# Side-chain recognition between a minibinder and a Bacillota heme-binding protein

The target is a heme-binding protein from Bacillota.

Target sequence: MDGIKTIDELLAAVAENMNVGPSAPKKAPAPQKAQPHKTEELKPEAAAGREAEYSAAGTVDLDGAKLIAGAVRAAAEIIGVSVVTAVVNEGANLVCLEAMDNSYIASVSAAQQKAYTAAALRMPTYKALEESRGGMLDGLTNGSGLLLLAGGEPLFNGKKLIGAVGVSGGTKEQDALLAKTAADVFKALRK

Starting binder sequence: EEEEEEEEEETEEEREERRKAAKEKFTKFFDNAKKSPKLKRLKASAFEEAIESLTDSIMSFQDN

Structure prediction before any mutation:
């Protein structure tokens, strides 16, 4: 037995009151080293707001990111555009970057910046652009990783940010559709 | 702007063919994706709903 495989097993080990450090890898339930749902981070109001039956697992992993990027590729092929798709996790760290053949070199950077922007601002980047023009984000401009252009979509489980996607290579409308496609795939996966 | 080539409006039959093609592409994509161990746990109805939703999104976009 390699110790803890799930969050539930981790919690059971804590309840058994075993004083095993994070370095007990095989025989005892290990204390959680990466506790992705440390309870001291929970706010009382968050505990009351279980709006969906989604698990607390809560981040996009490589397999999920590749699925999302593949769905974008399928949609891009249908509408006849070559794009770059970037998928980032809840910390805005890159998980998957997929450049379709004949996509623009500039789209490699732009897709990543759109994904970062969507995660950082927790909104679609077309909306961030709108808000930057006299709205709540007035004064926010491109730079330092931000790109206020359509084609970025955050991924949520309830109110929890799970990741984001950025798409670049088509028109602003095409990039927005494709990023929404990624969000729709993610939504379908949570069912 | 101004364009020289104009296409006739899409017939209902042509639109249905376009929808069928889009749906087939998403179906093929998800059929291949089901080989992943993580996706084995998803209900068949979730895949059907995803395919229909994505197809509808493409159709809505192209209709505009």
């Amino acid at each position: 037995m390699d110790g803890i495989k799930t969050i539930d097993e981790l919690l059971a080990a804590v309840a058994e009151n075993m004083n095993v450090g994070p370095s007990a890898p095989k025989k005892a339930p290990a204390p959680q080293k990466a506790q992705p749902h440390k309870t001291e981070e929970l706010k009382p109001e968050a505990a009351a707001g279980r709006e969906a039956e989604y698990s607390a697992a809560g981040t996009v992993d490589l397999d999920g990111a590749k699925l999302i990027a593949g769905a974008v590729r399928a949609a891009a092929e249908i509408i006849g555009v070559s794009v770059v798709t970037a998928v980032v996790n809840e910390g805005a760290n890159l998980v998957c970057l997929e450049a379709m053949d004949n996509s623009y070199i500039a789209s490699v950077s732009a897709a990543q910046q759109k994904a970062y922007t969507a995660a950082a601002l927790r909104m679609p980047t077309y909306k961030a652009l709108e808000e930057s023009r006299g709205g709540m984000l007035d004064g926010l401009t491109n730079g330092s990783g931000l790109l206020l252009l359509a084609g970025g979509e955050p991924l949520f489980n309830g109110k929890k940010l799970i990741g984001a996607v950025g798409v670049s290579g088509g028109t602003k409308e095409q990039d927005a559709l494709l990023a929404k496609t990624a969000a729709d795939v993610f939504k379908a996966l949570r069912k | 702007e101004e364009e020289e080539e104009e296409e006739e409006e899409e017939t209902e039959e042509e639109r249905e063919e376009r929808r069928k093609a889009a749906k087939e592409k998403f179906t093929k994509f998800f059929d291949n994706a089901k080989k992943s161990p993580k996706l084995k746990r998803l209900k068949a109805s979730a895949f059907e709903e995803a395919i229909e939703s994505l197809t509808d999104s493409i159709m809505s976009f192209q209709d505009n």

All structures and effects on binding described here are predicted by computation, not measured.

## The binder's first and third helices

In round 1, the binder receives serine in place of Phe26 and asparagine in place of Glu49, which makes for a worse predicted binder. Phe26 lies against the target's Ala74, Ala75 and Ile78, whereas the small, polar serine makes no lasting contact. Asn49 gives up a salt bridge to the target's Lys191 and rests on Ala188. Either loss could matter, and the starting design remains the best design so far.

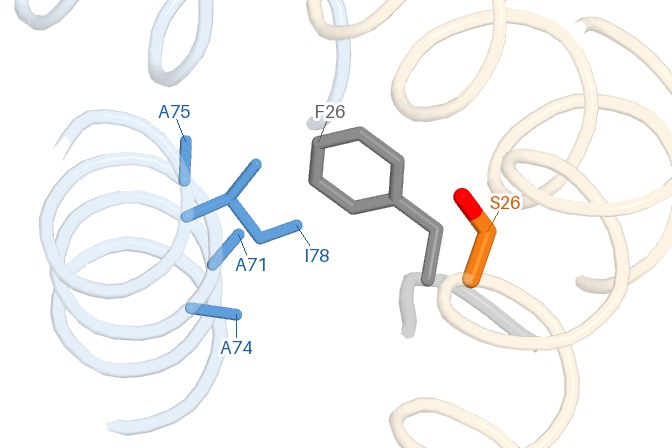
Serine in place of binder Phe26 near target Ala74, Ala75 and Ile78, with the old side chain gray, the new one orange and target residues blue. In every panel, a dashed line is a polar contact in that particular model; only those that persist from model to model count as bonds in the text.

In round 2, alanine in place of Ser36 and leucine in place of Ala50 appear beneficial to predicted binding. Loop position 36 only grazes the target's Asp63 before the swap and has no stable contact afterward. On helix 3, Ala50 scarcely reaches the target's Ala188, but leucine covers both Val185 and Ala188. This added nonpolar contact is the likelier source of the gain, which comes despite the loss of Glu49's salt bridge. Both swaps are carried forward.

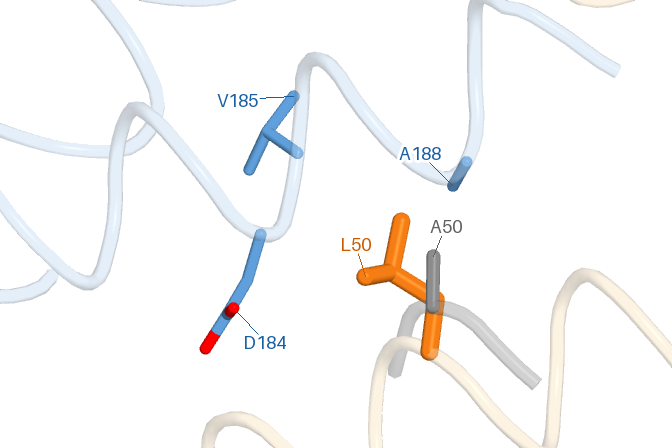
Leucine in place of binder Ala50, beside target Asp184, Val185 and Ala188.

Round 3 pairs isoleucine in place of Phe30 with asparagine in place of Leu50, and predicted binding falls steeply. Phe30, on helix 1, had rested on the target's Leu67, and Leu50 on Val185 and Ala188. The variant has no reliable bound arrangement, perhaps because it loses an aromatic ring on one helix and a nonpolar surface on another. It is set aside.

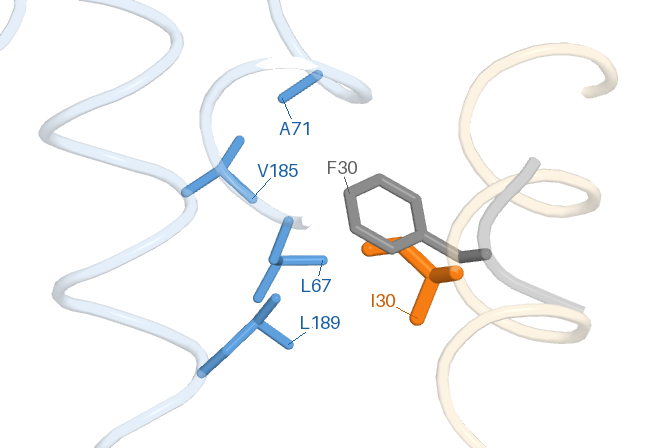
Isoleucine in place of binder Phe30, with target Leu67, Ala71, Val185 and Leu189.

## The loop at position 42 and the end of helix 3

With isoleucine in place of both Leu42 and Phe61, the round 4 binder is predicted to grip the target about as tightly as the best design so far. Leu42 merely brushes the target's Ala188, while Ile42 settles against Leu189. Ile61 keeps the ring's contacts with the target's Glu173, Gln174 and Leu177, suggesting that an aliphatic side chain can serve here. Neither swap is kept.

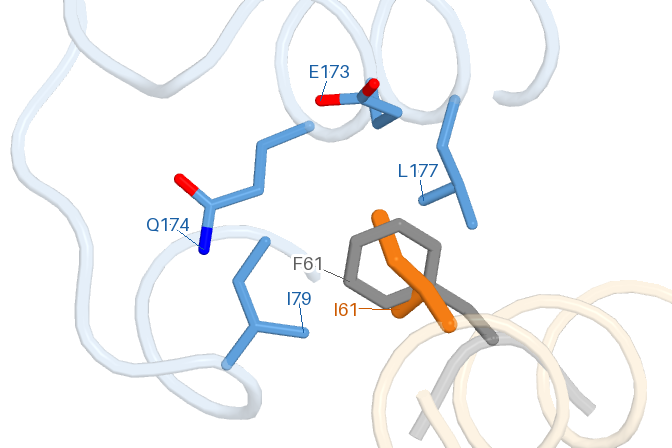
Isoleucine in place of binder Phe61, among target Ile79, Glu173, Gln174 and Leu177.

In round 5, the effect of methionine in place of Arg41 and leucine in place of Ile58 is that predicted binding gets weaker. Position 41, on helix 2, has no persistent target contact in either form. Ile58 meets the target's Ala75 and Ile79, while leucine keeps Ala75 but trades Ile79 for Ile78 and Leu177. Isoleucine's branching may fit better, although the contacts alone do not explain the decline. Both swaps are dropped.

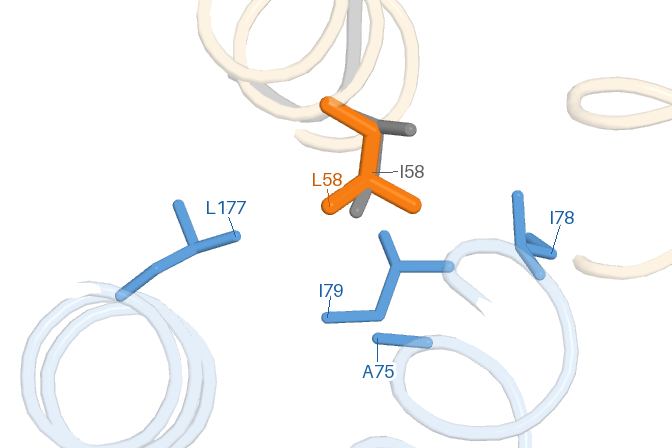
Leucine in place of binder Ile58, with target Ala75, Ile78, Ile79 and Leu177.

## Helix 1 and the polar edge at helix 2

In round 6, leucine in place of Phe26 and valine in place of Ala44 leave predicted affinity about the same. Leu26 retains only Ile78 from the ring's target partners, but the binder's Phe29 now reaches Ala74, which may compensate. Position 44 stays out of steady contact. The best design so far is unchanged.

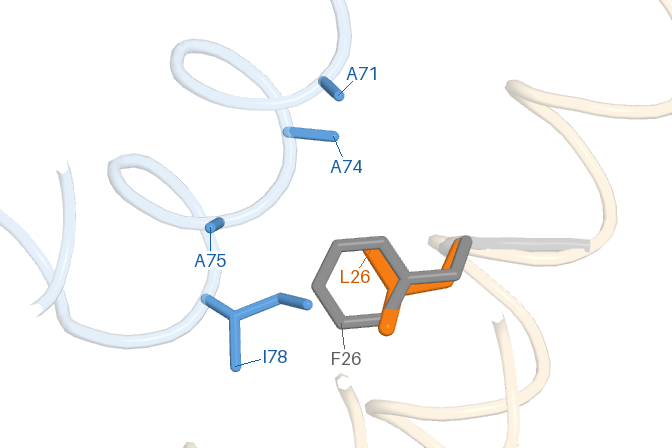
Leucine in place of binder Phe26, facing target Ala71, Ala74, Ala75 and Ile78.

In round 7, alanine in place of Phe26 and leucine in place of Phe30 make for a far worse predicted binder. No dependable complex emerges, and the pair is discarded. The rings had covered the target's Leu67, Ala74, Ala75 and Ile78, and shrinking both plausibly leaves too little nonpolar bulk on this face of helix 1.

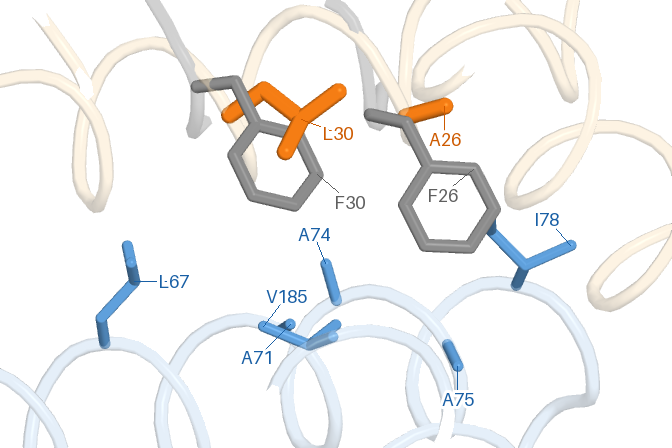
Alanine and leucine in place of binder Phe26 and Phe30, laid onto the earlier design's pose near target Leu67, Ala71, Ala74, Ala75 and Ile78.

In round 8, serine in place of Lys38 and phenylalanine in place of Arg41 appear inconsequential for predicted binding. The lysine's salt bridge to the target's Asp61 gives way to hydrogen bonds from serine to Asp61 and Asp63. Phe41 finds the target's Glu53, where arginine had no regular partner. This acidic edge seems to accept a neutral hydrogen-bond donor as well as a positive charge, though the new ring may offset a loss. Neither swap is retained.

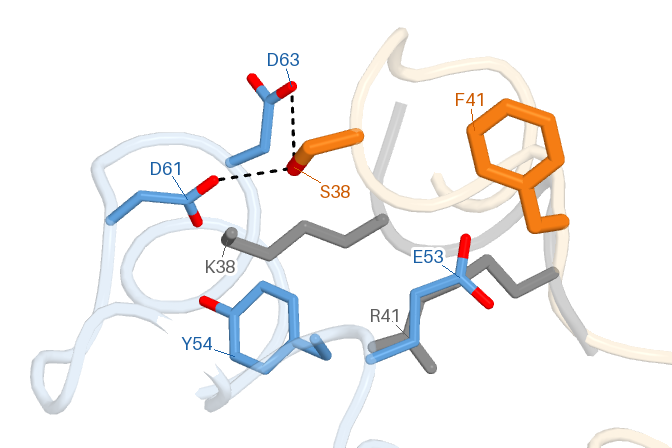
Serine and phenylalanine in place of binder Lys38 and Arg41, with the old binder laid onto the new pose beside target Glu53, Tyr54, Asp61 and Asp63.

Round 9 brings tyrosine in place of Lys25 and histidine in place of Phe29, and predicted binding goes down. Tyr25 replaces a salt bridge to the target's Glu77 with a hydrogen bond. His29 stays on the target's Gly70 and Ala71, reaches Ala74 and bonds to the Ala71 backbone, but loses Leu67. The new hydrogen bonds apparently do not repay the lost charge pairing and nonpolar cover, and the variant is left behind.

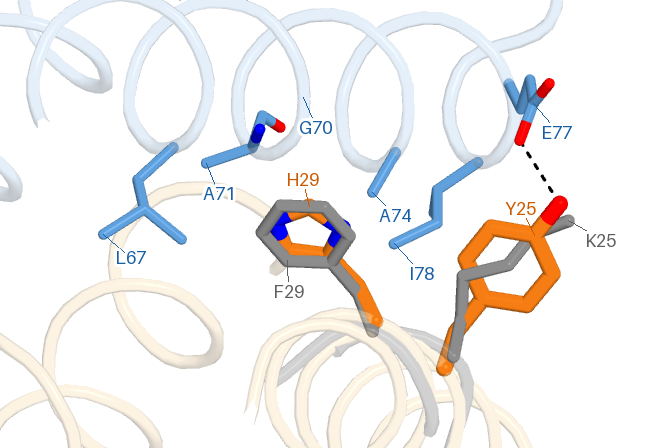
Tyrosine and histidine in place of binder Lys25 and Phe29, along target Leu67, Gly70, Ala71, Ala74, Glu77 and Ile78.

## Helix 3 and its neighbors

With isoleucine in place of Phe61 and serine in place of Gln62, the round 10 binder is expected to hold the target less tightly. Ile61 keeps the target's Gln174 and Leu177 but loses Glu173, and Ser62 gives up glutamine's faint contact with Ile78 and Ile79. Since Ile61 is tolerated in round 4, the serine or the combination may be responsible. The pair is not adopted.

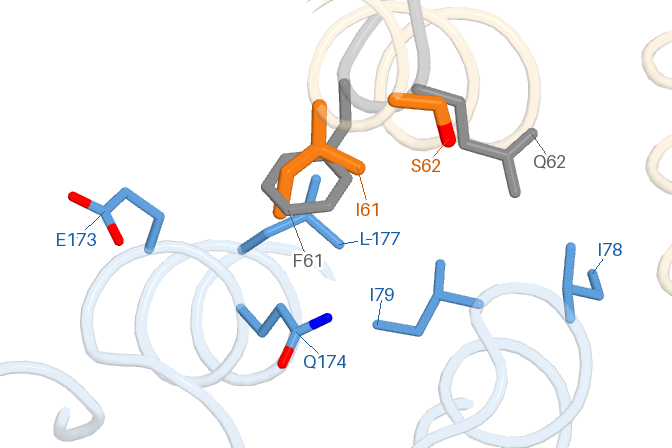
Isoleucine and serine in place of binder Phe61 and Gln62, near target Ile78, Ile79, Glu173, Gln174 and Leu177.

In round 11, tyrosine in place of Leu42 and arginine in place of Ile58 are predicted to weaken binding greatly. The variant cannot be placed on the target with confidence and is dropped. Arginine brings a charge to the position that met the target's nonpolar Ala75 and Ile79, and tyrosine may crowd the loop near Ala188. Either could disrupt the fit.

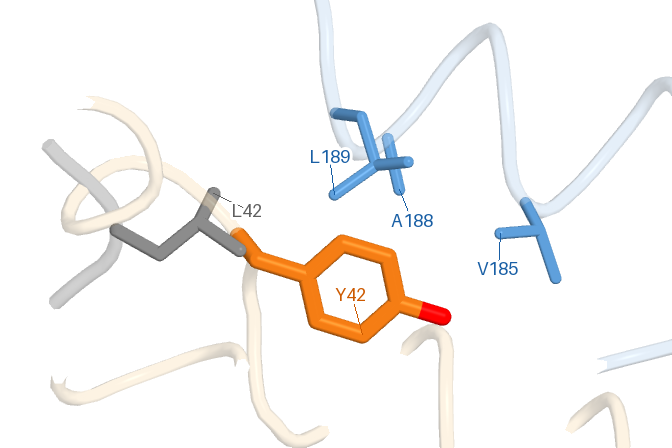
Tyrosine in place of binder Leu42, near target Val185, Ala188 and Leu189.

In round 12, aspartate in place of Phe29 and glutamate in place of Leu54 severely compromise predicted affinity. Phe29 had covered the target's Leu67, Gly70 and Ala71, and Leu54 its Thr181 and Val185. Burying carboxylates against these uncharged surfaces would strip them of water with no countercharge in return, which may explain why no credible complex is found. Neither swap survives.

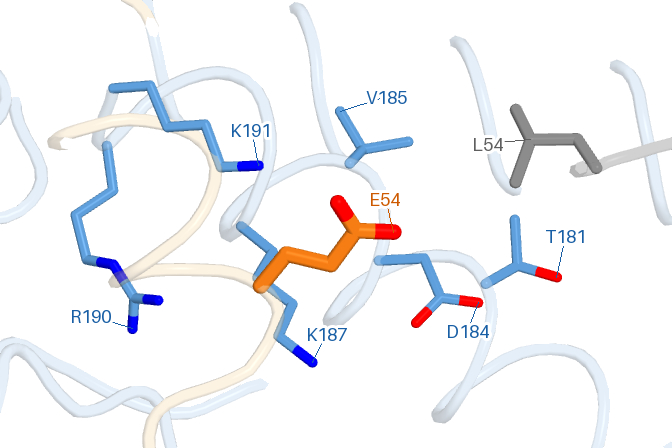
Glutamate in place of binder Leu54, laid onto the earlier design's pose near target Thr181, Asp184, Val185, Lys187, Arg190 and Lys191.

In round 13, asparagine in place of Phe26 and leucine in place of Phe30 make for a much poorer predicted binder. The bound arrangement is again uncertain, and the variant is discarded. A polar amide is probably ill suited to the target's Ala74, Ala75 and Ile78, but Leu30 is also present in round 7 and may share the blame in both.

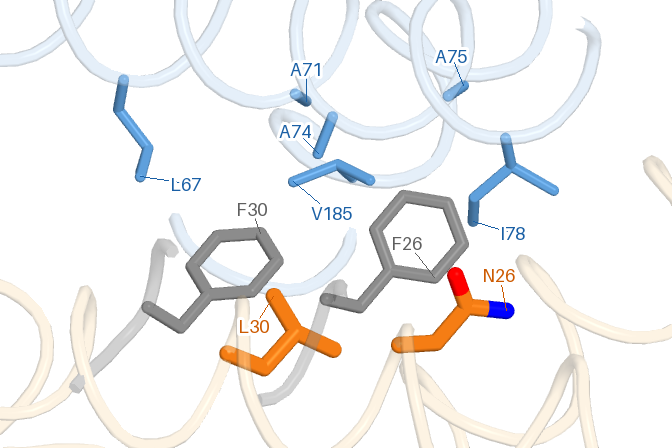
Asparagine and leucine in place of binder Phe26 and Phe30, with target Leu67, Ala71, Ala74, Ala75 and Ile78.

## The surface around the target's Asp184 and Val185

In round 14, tyrosine in place of Arg41 and glutamine in place of Leu50 appear strongly detrimental to predicted binding. Tyr41 only skims the target's Glu53, while Gln50 keeps Ala188 but loses Val185. Together with round 3, this suggests that position 50 is a poor place for an amide, although neither round isolates it. Both swaps are set aside.

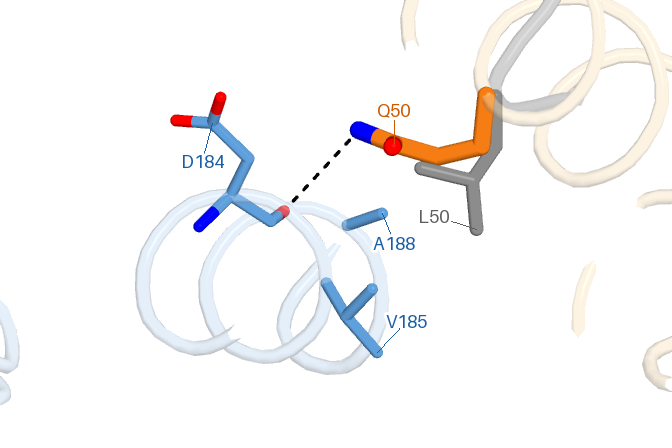
Glutamine in place of binder Leu50, beside target Asp184, Val185 and Ala188.

Round 15 combines methionine in place of Leu39 with valine in place of Leu50, and predicted binding holds about level. Met39, on helix 2, still meets the target's Leu67, and Val50 still covers Val185 and Ala188. Nonpolar character seems to matter more than exact shape at these positions. The best design so far keeps both leucines.

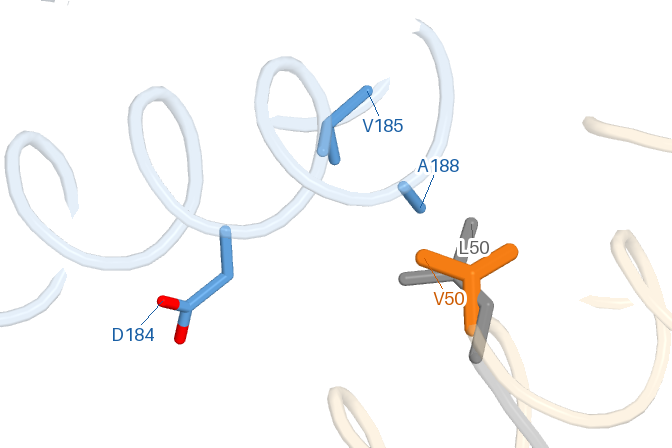
Valine in place of binder Leu50, beside target Asp184, Val185 and Ala188.

With leucine in place of Phe26 and methionine in place of Leu54, the round 16 binder has about the same modelled grip. Leu26 again touches only the target's Ile78, and Met54 keeps Thr181 but loses Val185. The binder's Phe29, Phe30 and Leu42 pick up Ala74, Ala71 and Leu189 respectively, perhaps making up the difference. The swaps are not taken up.

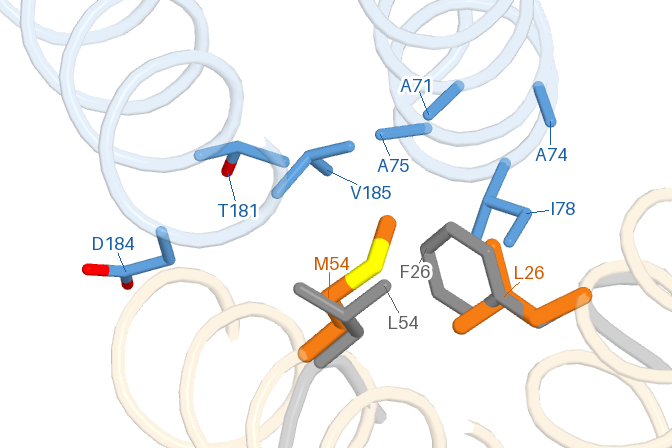
Leucine and methionine in place of binder Phe26 and Leu54, with target Ala71, Ala74, Ala75, Ile78, Thr181, Asp184 and Val185.

In round 17, the effect of leucine in place of both Phe47 and Ser53 is that predicted binding gets stronger. Position 47 has no sustained target contact before or after, but Leu53 lies against the target's Asp184, where serine had no steady hold. Elsewhere, the binder's Ala36 gains Leu67 as Phe30 loses it, and Pro37 and the Lys38 backbone engage Asp63. The gain may come from broader coverage by helix 3 or from this resettling around helix 2. Both swaps enter the best design so far.

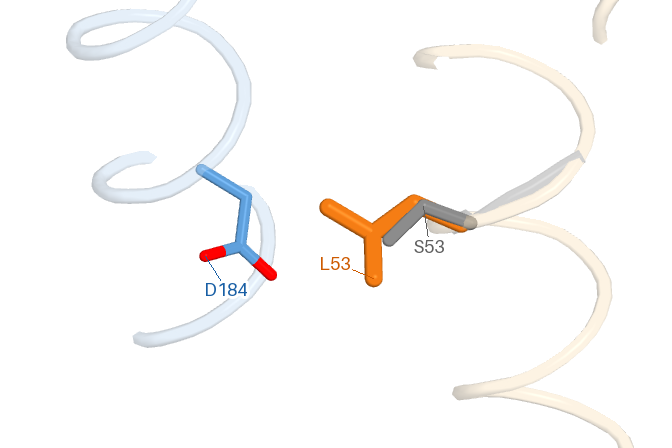
Leucine in place of binder Ser53, beside target Asp184.

In round 18, proline in place of Glu12 and glutamine in place of Ser57 leave computed affinity essentially unchanged. Position 12, on helix 1, has no steady target contact either way. Ser57 lightly touches the target's Leu177 and Asp184, whereas glutamine forms a hydrogen bond to Asp184. That bond may simply replace bonds to water, and neither swap is kept.

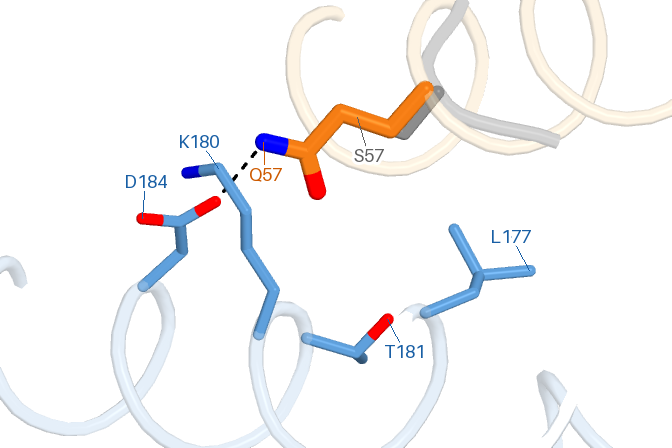
Glutamine in place of binder Ser57, near target Leu177, Lys180, Thr181 and Asp184.

## The whole interface

The best design overall comes from round 17 and carries Ala36, Leu47, Leu50 and Leu53. It is predicted to bind far better than the starting design, with a confidently modelled interface.

Final binder sequence: EEEEEEEEEETEEEREERRKAAKEKFTKFFDNAKKAPKLKRLKASALEELIELLTDSIMSFQDN

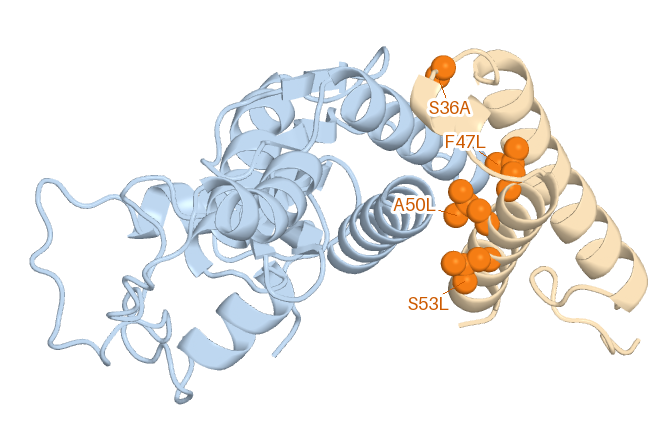
The final complex, with the target pale blue, the binder pale orange and side chains that differ from the start as orange spheres.

The predictions favor broad nonpolar coverage of the target's helices. On binder helix 1, Phe26 and Phe29 cover the target from Leu67 to Ile78, and leucine is tolerated at 26. Phe30 is prudent to keep, since every variant replacing it fares much worse, though always alongside another swap. On helix 3, the favored residues are leucine or valine at 50, leucine at 53, leucine or methionine at 54, isoleucine at 58 and a large nonpolar residue at 61. At the edges, binder Lys25 pairs with the target's Glu77, position 38 suits a hydrogen-bond donor near Asp61 and Asp63, and Leu39 or Met39 meets Leu67.

Because the swaps come in pairs, individual roles remain inferences. The predictions nevertheless argue against small or polar residues at 26, amides at 50 and charges at 29, 54 or 58, and they give little reason to trade nonpolar packing for extra hydrogen bonds.